# Nanobody substitutions against a DUF4177 protein

The target is a DUF4177 domain-containing protein from Bacillaceae.

Target sequence: METKLYYDYCVHKIKGSLDDKGPLAELEKNLKLQGEDGYRLINAIPQVYEGSTESTILIFELEYEDKA

Starting nanobody, numbered sequentially along the chain: DVQLVESGGGLVQAGGSLRLSCAASGFTFSDYAMYWGRQAPGKGREWVSGINDDGRRVAYASSVKGRFTISRDNAKNTLYLQMNNLKPEDTALYYCVKREDYYDEDEGGWGTYDYWGQGTQVTVSS

Structure prediction before any mutation:
Amino acid sequence: METKLYYDYCVHKIKGSLDDKGPLAELEKNLKLQGEDGYRLINAIPQVYEGSTESTILIFELEYEDKA
Amino acid sequence: DVQLVESGGGLVQAGGSLRLSCAASGFTFSDYAMYWGRQAPGKGREWVSGINDDGRRVAYASSVKGRFTISRDNAKNTLYLQMNNLKPEDTALYYCVKREDYYDEDEGGWGTYDYWGQGTQVTVSS
């Protein structure tokens, strides 16, 4: 087996608390766009300051193979 | 201005083949990864395939792997999709995509903006 895998990553930030309607809608819009481009969400990292979520970091990946 | 013009669509019987082309202008084609997407009537957009800037790395959606082949000719600023063994469920508007990631100075984070053309219709009859 000689298939070599490569990954392209992208990182996005959703500002604000996901309890709020605006940031939640932006999250949904971002997920749709990344999925339409072949990227899968692999991690979401809340950024918390003094007990409140200020933003959420999203990490996406797209898997490539070597062209035959 | 970024322009993407798809062609090569048409009506074909199941099991048939088509080759799609995407003529690109308004940017340095060889610096960018390129993608094919499709949209069936009444459905959302679906990612089909991607290729990196020099054409050596490719990716396919599981539904088309083994049947479709993405390629590019950087000297001609053209992206291709060879579609073999077509099925009725492949019927869709096919469009090429230039994806641009950008840093949003106002929000302090990264975003994505896609450019695409009008698309080319592929219709597969049984």
């Amino acid at each position: 087996m000689e298939t070599k895998l490569y990954y392209d990553y992208c990182v996005h930030k959703i500002k604000g608390s996901l309890d709020d309607k605006g940031p939640l809608a932006e999250l949904e819009k971002n997920l749709k766009l990344q999925g339409e481009d072949g990227y899968r969400l692999i991690n979401a990292i809340p950024q918390v300051y003094e007990g409140s979520t200020e933003s959420t970091i999203l990490i996406f990946e797209l898997e490539y193979e070597d062209k035959a | 201005d970024v322009q993407l013009v798809e062609s090569g669509g048409g009506l074909v019987q199941a099991g048939g083949s088509l080759r799609l082309s995407c003529a690109a202008s308004g940017f340095t084609f060889s610096d960018y990864a390129m993608y094919w997407g499709r949209q069936a009537p009444g459905k959302g957009r679906e990612w089909v395939s991607g290729i990196n800037d020099d054409g050596r790395r490719v990716a396919y959606a599981s539904s088309v792997k083994g049947r479709f082949t993405i390629s590019r000719d950087n000297a001609k600023n053209t992206l291709y999709l060879q579609m073999n063994n077509l099925k009725p469920e492949d019927t869709a508007l096919y469009y090429c995509v230039k994806r641009e990631d950008y840093y949003d100075e106002d929000e302090g984070g990264w975003g994505t903006y896609d450019y695409w053309g009008q698309g080319t219709q592929v219709t597969v009859s049984s």

All structures and effects on binding are computed, and none has been tested experimentally.

## 1. R56Y + R57N + W110Q

In the binder's CDR2, R56 pairs backbones with target K67, and R57 lies against target Y6 and Y64. W110 in CDR3 makes a backbone hydrogen bond to target H12.

The modelled interface deteriorates sharply. The variant has no reliable predicted placement, so the responsible substitution cannot be identified.

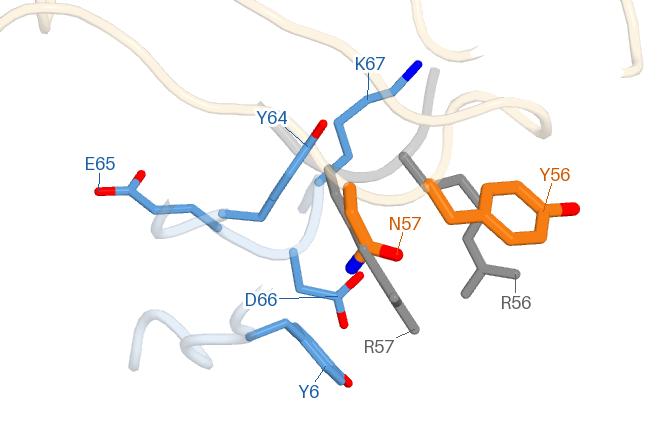
R57N and R56Y near target Y6, Y64 and K67, with old side chains gray, new ones orange and target residues blue. In every panel, a dashed line is a polar contact in that particular model; the description keeps to bonds found in a majority of the models.

## 2. G108P

G108 in CDR3 hydrogen-bonds through its backbone to target K13.

The modelled interface deteriorates, and the binding position becomes uncertain. Proline restricts the backbone and lacks an amide hydrogen, either of which could disrupt this loop.

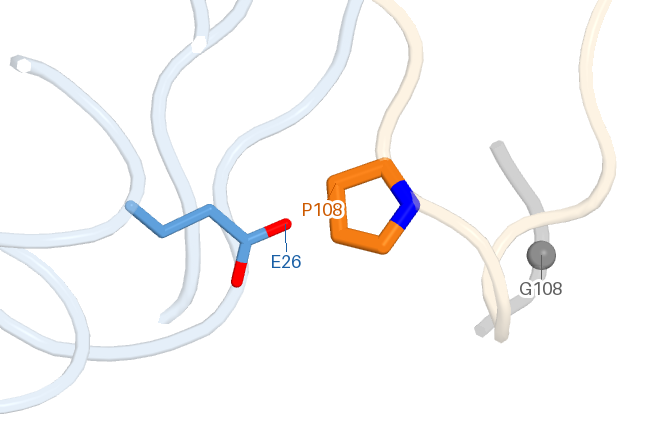
G108P overlaid on the earlier pose, with target E26.

## 3. T112F

T112 in CDR3 hydrogen-bonds to target H12 and Q34 and touches L33.

The modelled interface improves, making this variant the parent sequence. F112 gives up those bonds and rests against helix residues L33 and Q34. Covering this surface with a large nonpolar ring probably outweighs the lost polar contacts.

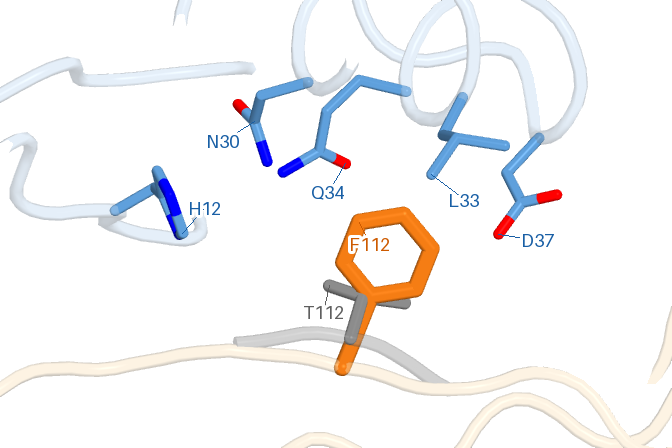
T112F with target H12, L33 and Q34.

## 4. Y35V + R56L + E107L

Y35 in CDR1 now rests on target D37. R56 pairs backbones with target K67, and E107 in CDR3 makes a backbone hydrogen bond to target K15.

Together they improve the modelled interface and are carried forward. V35 only grazes E36 and D37, while L56 keeps the backbone pairing. L107 lies against K13 and K15, and binder D106 takes up a backbone bond to K15. Nonpolar contact along the lysine chains may help, as may removing a positive charge near K67, but the contributions are inseparable.

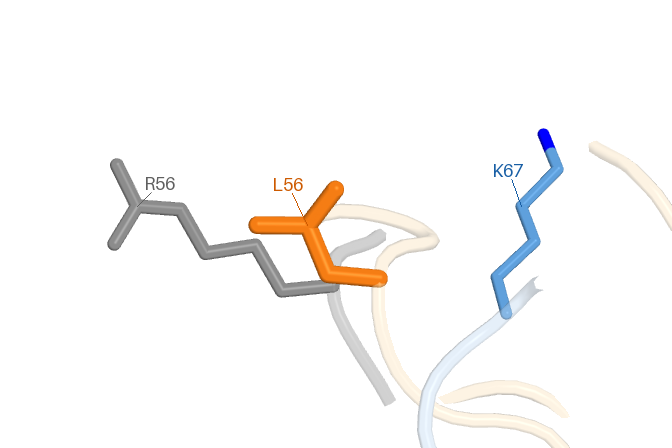
R56L beside target K67.

## 5. G111Q + D114K

In CDR3, G111 hardly reaches target H12, and D114 sits close to the like-charged target D37.

The modelled interface improves, and both substitutions join the parent sequence. K114 forms salt bridges with E36 and D37, contacts L33 and hydrogen-bonds to its backbone. Q111 bonds to the K13 backbone, although binder W110 loses its bond to H12. Turning repulsion into attraction is a plausible explanation, but Q111 may share the credit.

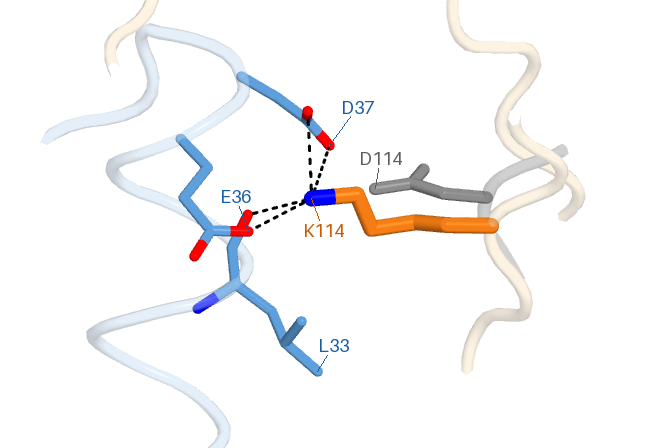
D114K with target L33, E36 and D37.

## 6. W110Y

W110 now only brushes target V11, H12 and K13.

The modelled interface is essentially unchanged, and W110 stays. Tyrosine makes equally faint contact, suggesting that the larger ring adds little here.

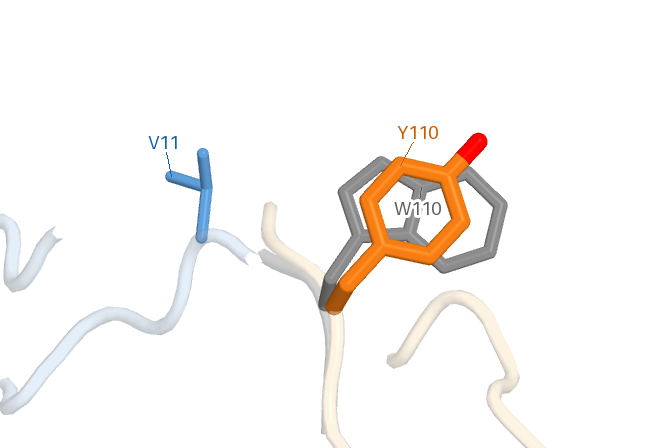
W110Y beside target V11.

## 7. D101N

D101 in CDR3 has no consistent contact with the target.

With asparagine the modelled interface improves, giving a new parent sequence. N101 touches target C10 and hydrogen-bonds to the V11 backbone. Binder F112 gains contact with C10 and a backbone bond to H12, and framework W47 trades packing on E36 for a backbone bond with it. Unlike aspartate, the neutral amide can donate a hydrogen bond, which may help seat CDR3 against this strand.

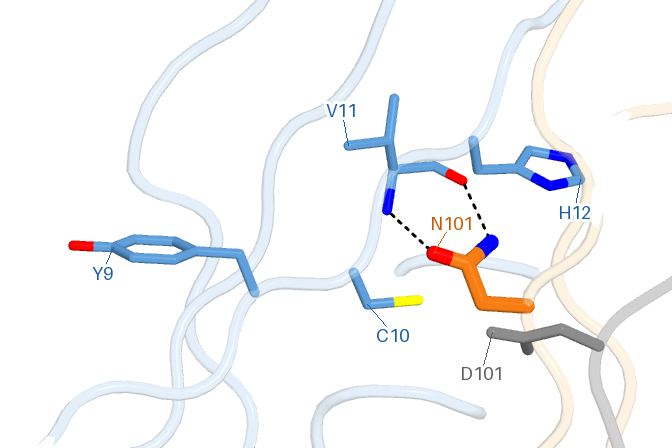
D101N with target Y9, C10, V11 and H12.

## 8. I51T

I51 in CDR2 makes only marginal contact with target Y64.

The modelled interface holds level, and the parent sequence is kept. T51 is just as peripheral, which probably explains the indifference. Binder L107 picks up contact with target K15 without evident benefit.

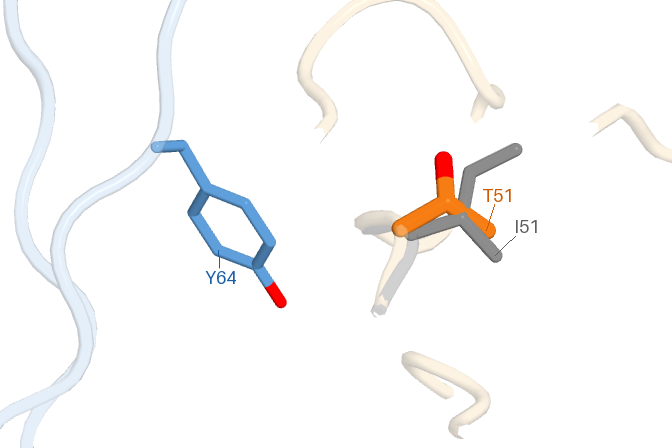
I51T near target Y64.

## 9. G55R + F112L

G55 in CDR2 scarcely meets target K67. F112 lies against target C10, H12 and Q34, with a backbone bond to H12.

A large deterioration of the modelled interface follows. R55 remains marginal, and L112 only skims L33 and Q34. Binder N101 loses its contacts and W47 its backbone bond to E36, despite gains at L107 and W110. Leucine may fill the space between strand and helix poorly, though replacing the flexible G55 could also hurt.

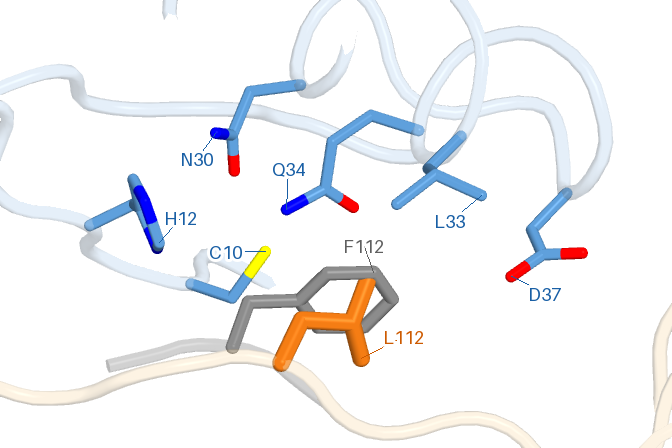
F112L with target C10, H12, L33 and Q34.

## 10. W110Y + F112T + K114R

W110 now rests on target V11 and pairs backbones with K13. F112 spans target C10, H12 and Q34, while K114 engages target L33, E36 and D37.

The modelled interface deteriorates. Y110 preserves its contacts, and R114 keeps the salt bridges but not the bond to the L33 backbone. T112 hydrogen-bonds to H12 and Q34 but no longer packs against C10 or H12. Framework R45 also loses its salt bridge to E36. Given variant 3, the missing phenylalanine is the leading suspect.

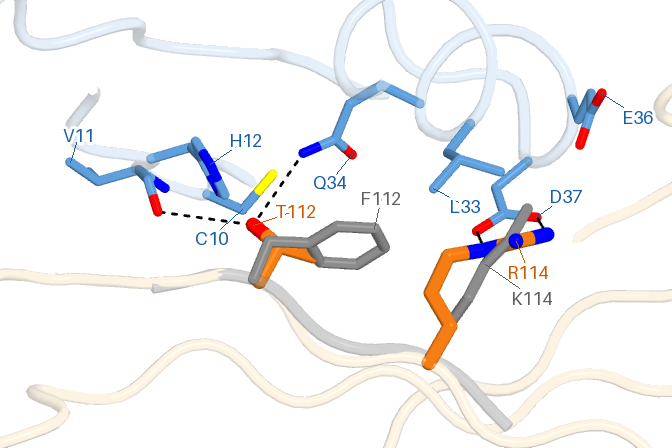
F112T and K114R with target C10, H12, Q34, E36 and D37.

## 11. V58T + V97H

V58 in CDR2 pairs backbones with target E65 and touches K67. V97 at the base of CDR3 hardly contacts target D37.

Here the modelled interface deteriorates greatly. T58 keeps the pairing but loses K67. H97 hydrogen-bonds to D37, yet binder N101 detaches from C10 and V11, and W47 swaps its backbone bond to E36 for packing. The bulkier histidine may displace neighbouring contacts, although neither substitution is tested alone.

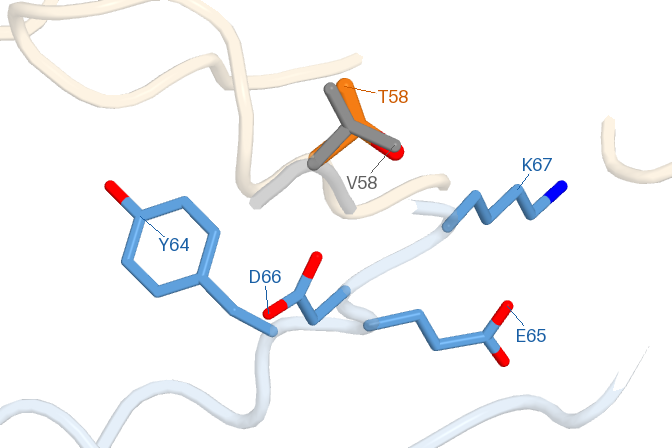
V58T alongside target Y64, E65, D66 and K67.

## 12. A33V + A59P

A33 in CDR1 lies just within reach of target Y64. A59 in CDR2 sits against target L62 and Y64.

The modelled interface deteriorates severely, leaving no dependable pose. Proline could distort the strand next to the V58 backbone pairing, or valine could crowd its surroundings. No contacts are available to decide.

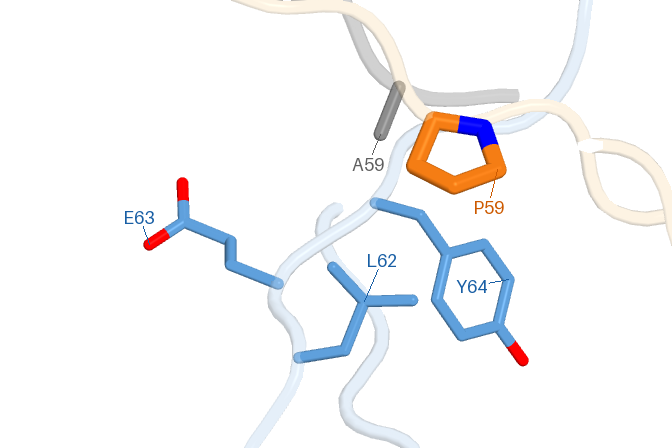
A59P with target L62, E63 and Y64.

## 13. N52P

N52 in CDR2 rests against target Y64.

This substitution alone causes a large deterioration in the modelled interface, and the nanobody cannot be placed with confidence. Proline may bend CDR2 out of the shape needed to meet the target strand.

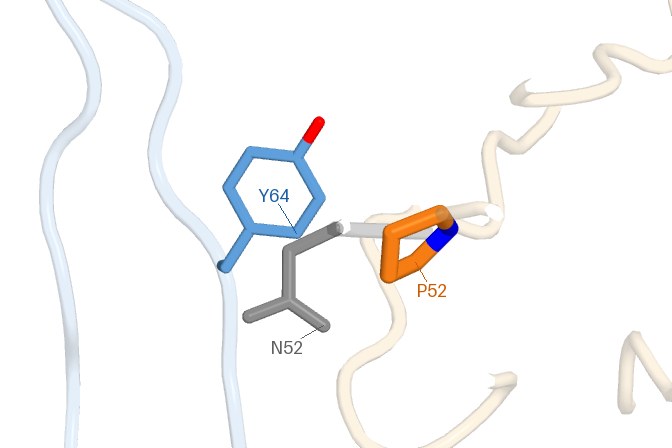
N52P beside target Y64.

## 14. I51A + R57N + L107I

I51 grazes target Y64, R57 lies against target Y6 and Y64, and L107 makes little contact with target K13.

There is no clear change in the modelled interface, so the parent sequence stands. A51 remains peripheral, N57 still meets both tyrosines, and I107 touches K15. Position 57 apparently does not need arginine here, which points more toward R56Y or W110Q in variant 1, although the background differs.

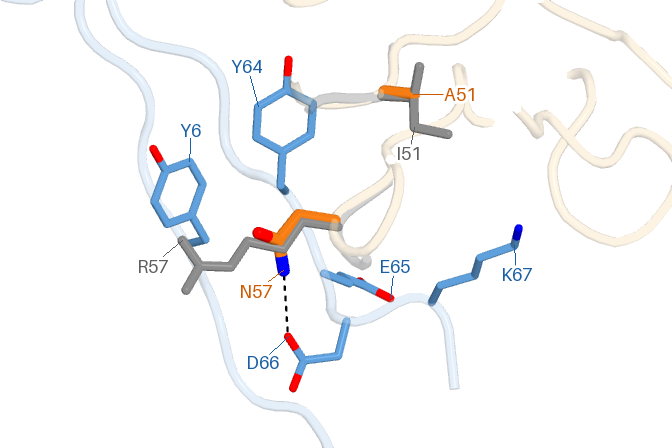
R57N and I51A with target Y6 and Y64.

## 15. G109S + W110Y + K114S

G109 in CDR3 only brushes target K13, and W110 engages target V11 and K13. K114 contacts target L33 and forms salt bridges with E36 and D37.

The modelled interface deteriorates markedly. S109 touches K13, Y110 slips to faint contact, and S114 offers only a hydrogen bond to D37. Binder V35, W47 and N101 also lose interactions. Losing the positive charge at 114 is a likely cause, though G109S may restrict the loop.

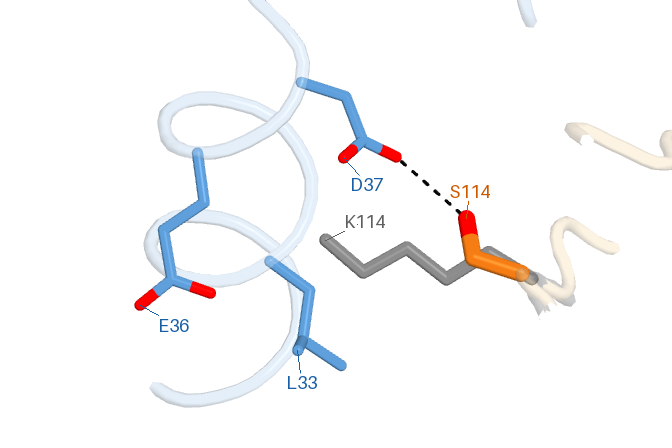
K114S with target L33, E36 and D37.

## 16. W110Y + K114R

W110 sits on target V11 and pairs backbones with K13, while K114 reaches target L33, E36 and D37.

The modelled interface stays about level, and neither substitution is adopted. Y110 retains the same contacts. R114 keeps L33 packing and the D37 salt bridge, and binder R99 gains a hydrogen bond to target Y39, though both R114 and R45 lack salt bridges to E36. Arginine thus seems an adequate substitute. Variant 10 differs only by F112T, which ties its deterioration to that substitution.

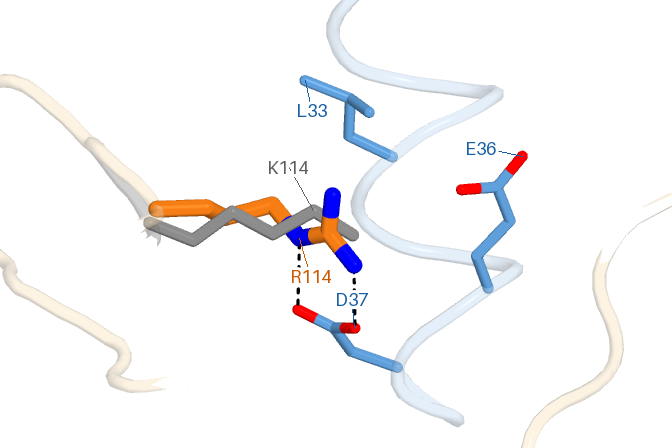
K114R with target L33, E36 and D37.

## The best design

Variant 7 is the best overall, carrying Y35V + R56L + D101N + E107L + G111Q + T112F + D114K. Its modelled interface is confidently predicted and greatly improved over the start.

Final sequence: DVQLVESGGGLVQAGGSLRLSCAASGFTFSDYAMVWGRQAPGKGREWVSGINDDGLRVAYASSVKGRFTISRDNAKNTLYLQMNNLKPEDTALYYCVKRENYYDEDLGGWQFYKYWGQGTQVTVSS

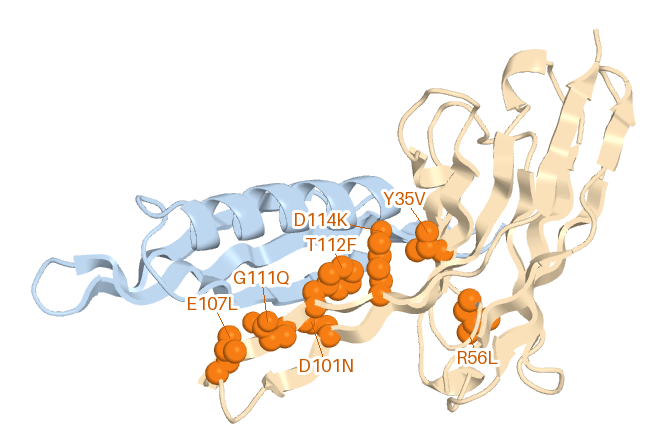
The final complex, with the target pale blue, the binder pale orange and side chains that differ from the start as orange spheres.

## What this target wants

Along the target strand from C10 to K13, the predictions favor phenylalanine at binder position 112, reaching across to Q34, and neutral asparagine at 101, bonding to the V11 backbone. These have the clearest individual support. Binder G108, W110 and Q111 add hydrogen bonds to K13, and either tryptophan or tyrosine serves at 110.

At the acidic helix end, target E36 and D37, the predictions favor positive charge: lysine or arginine at binder 114, alongside R45 and R99. Framework W47 covers target D37, G38 and L62, and W116 covers L33.

At the target's C-terminal end, they favor an undistorted CDR2. Binder L56 and V58 pair backbones with target K67 and E65, while N52, R57 and A59 surround target Y64. Binder K65 adds a salt bridge to target E65. Positions 51, 57 and 107 appear tolerant of the substitutions in variant 14.

The predictions disfavor proline at binder 52 or 108, and threonine at 112. Proline at 59, leucine at 112, histidine at 97 and aspartate or serine at 114 also merit caution, though each is compared only alongside other substitutions. A new hydrogen bond is not enough when packing or charge pairing is lost elsewhere.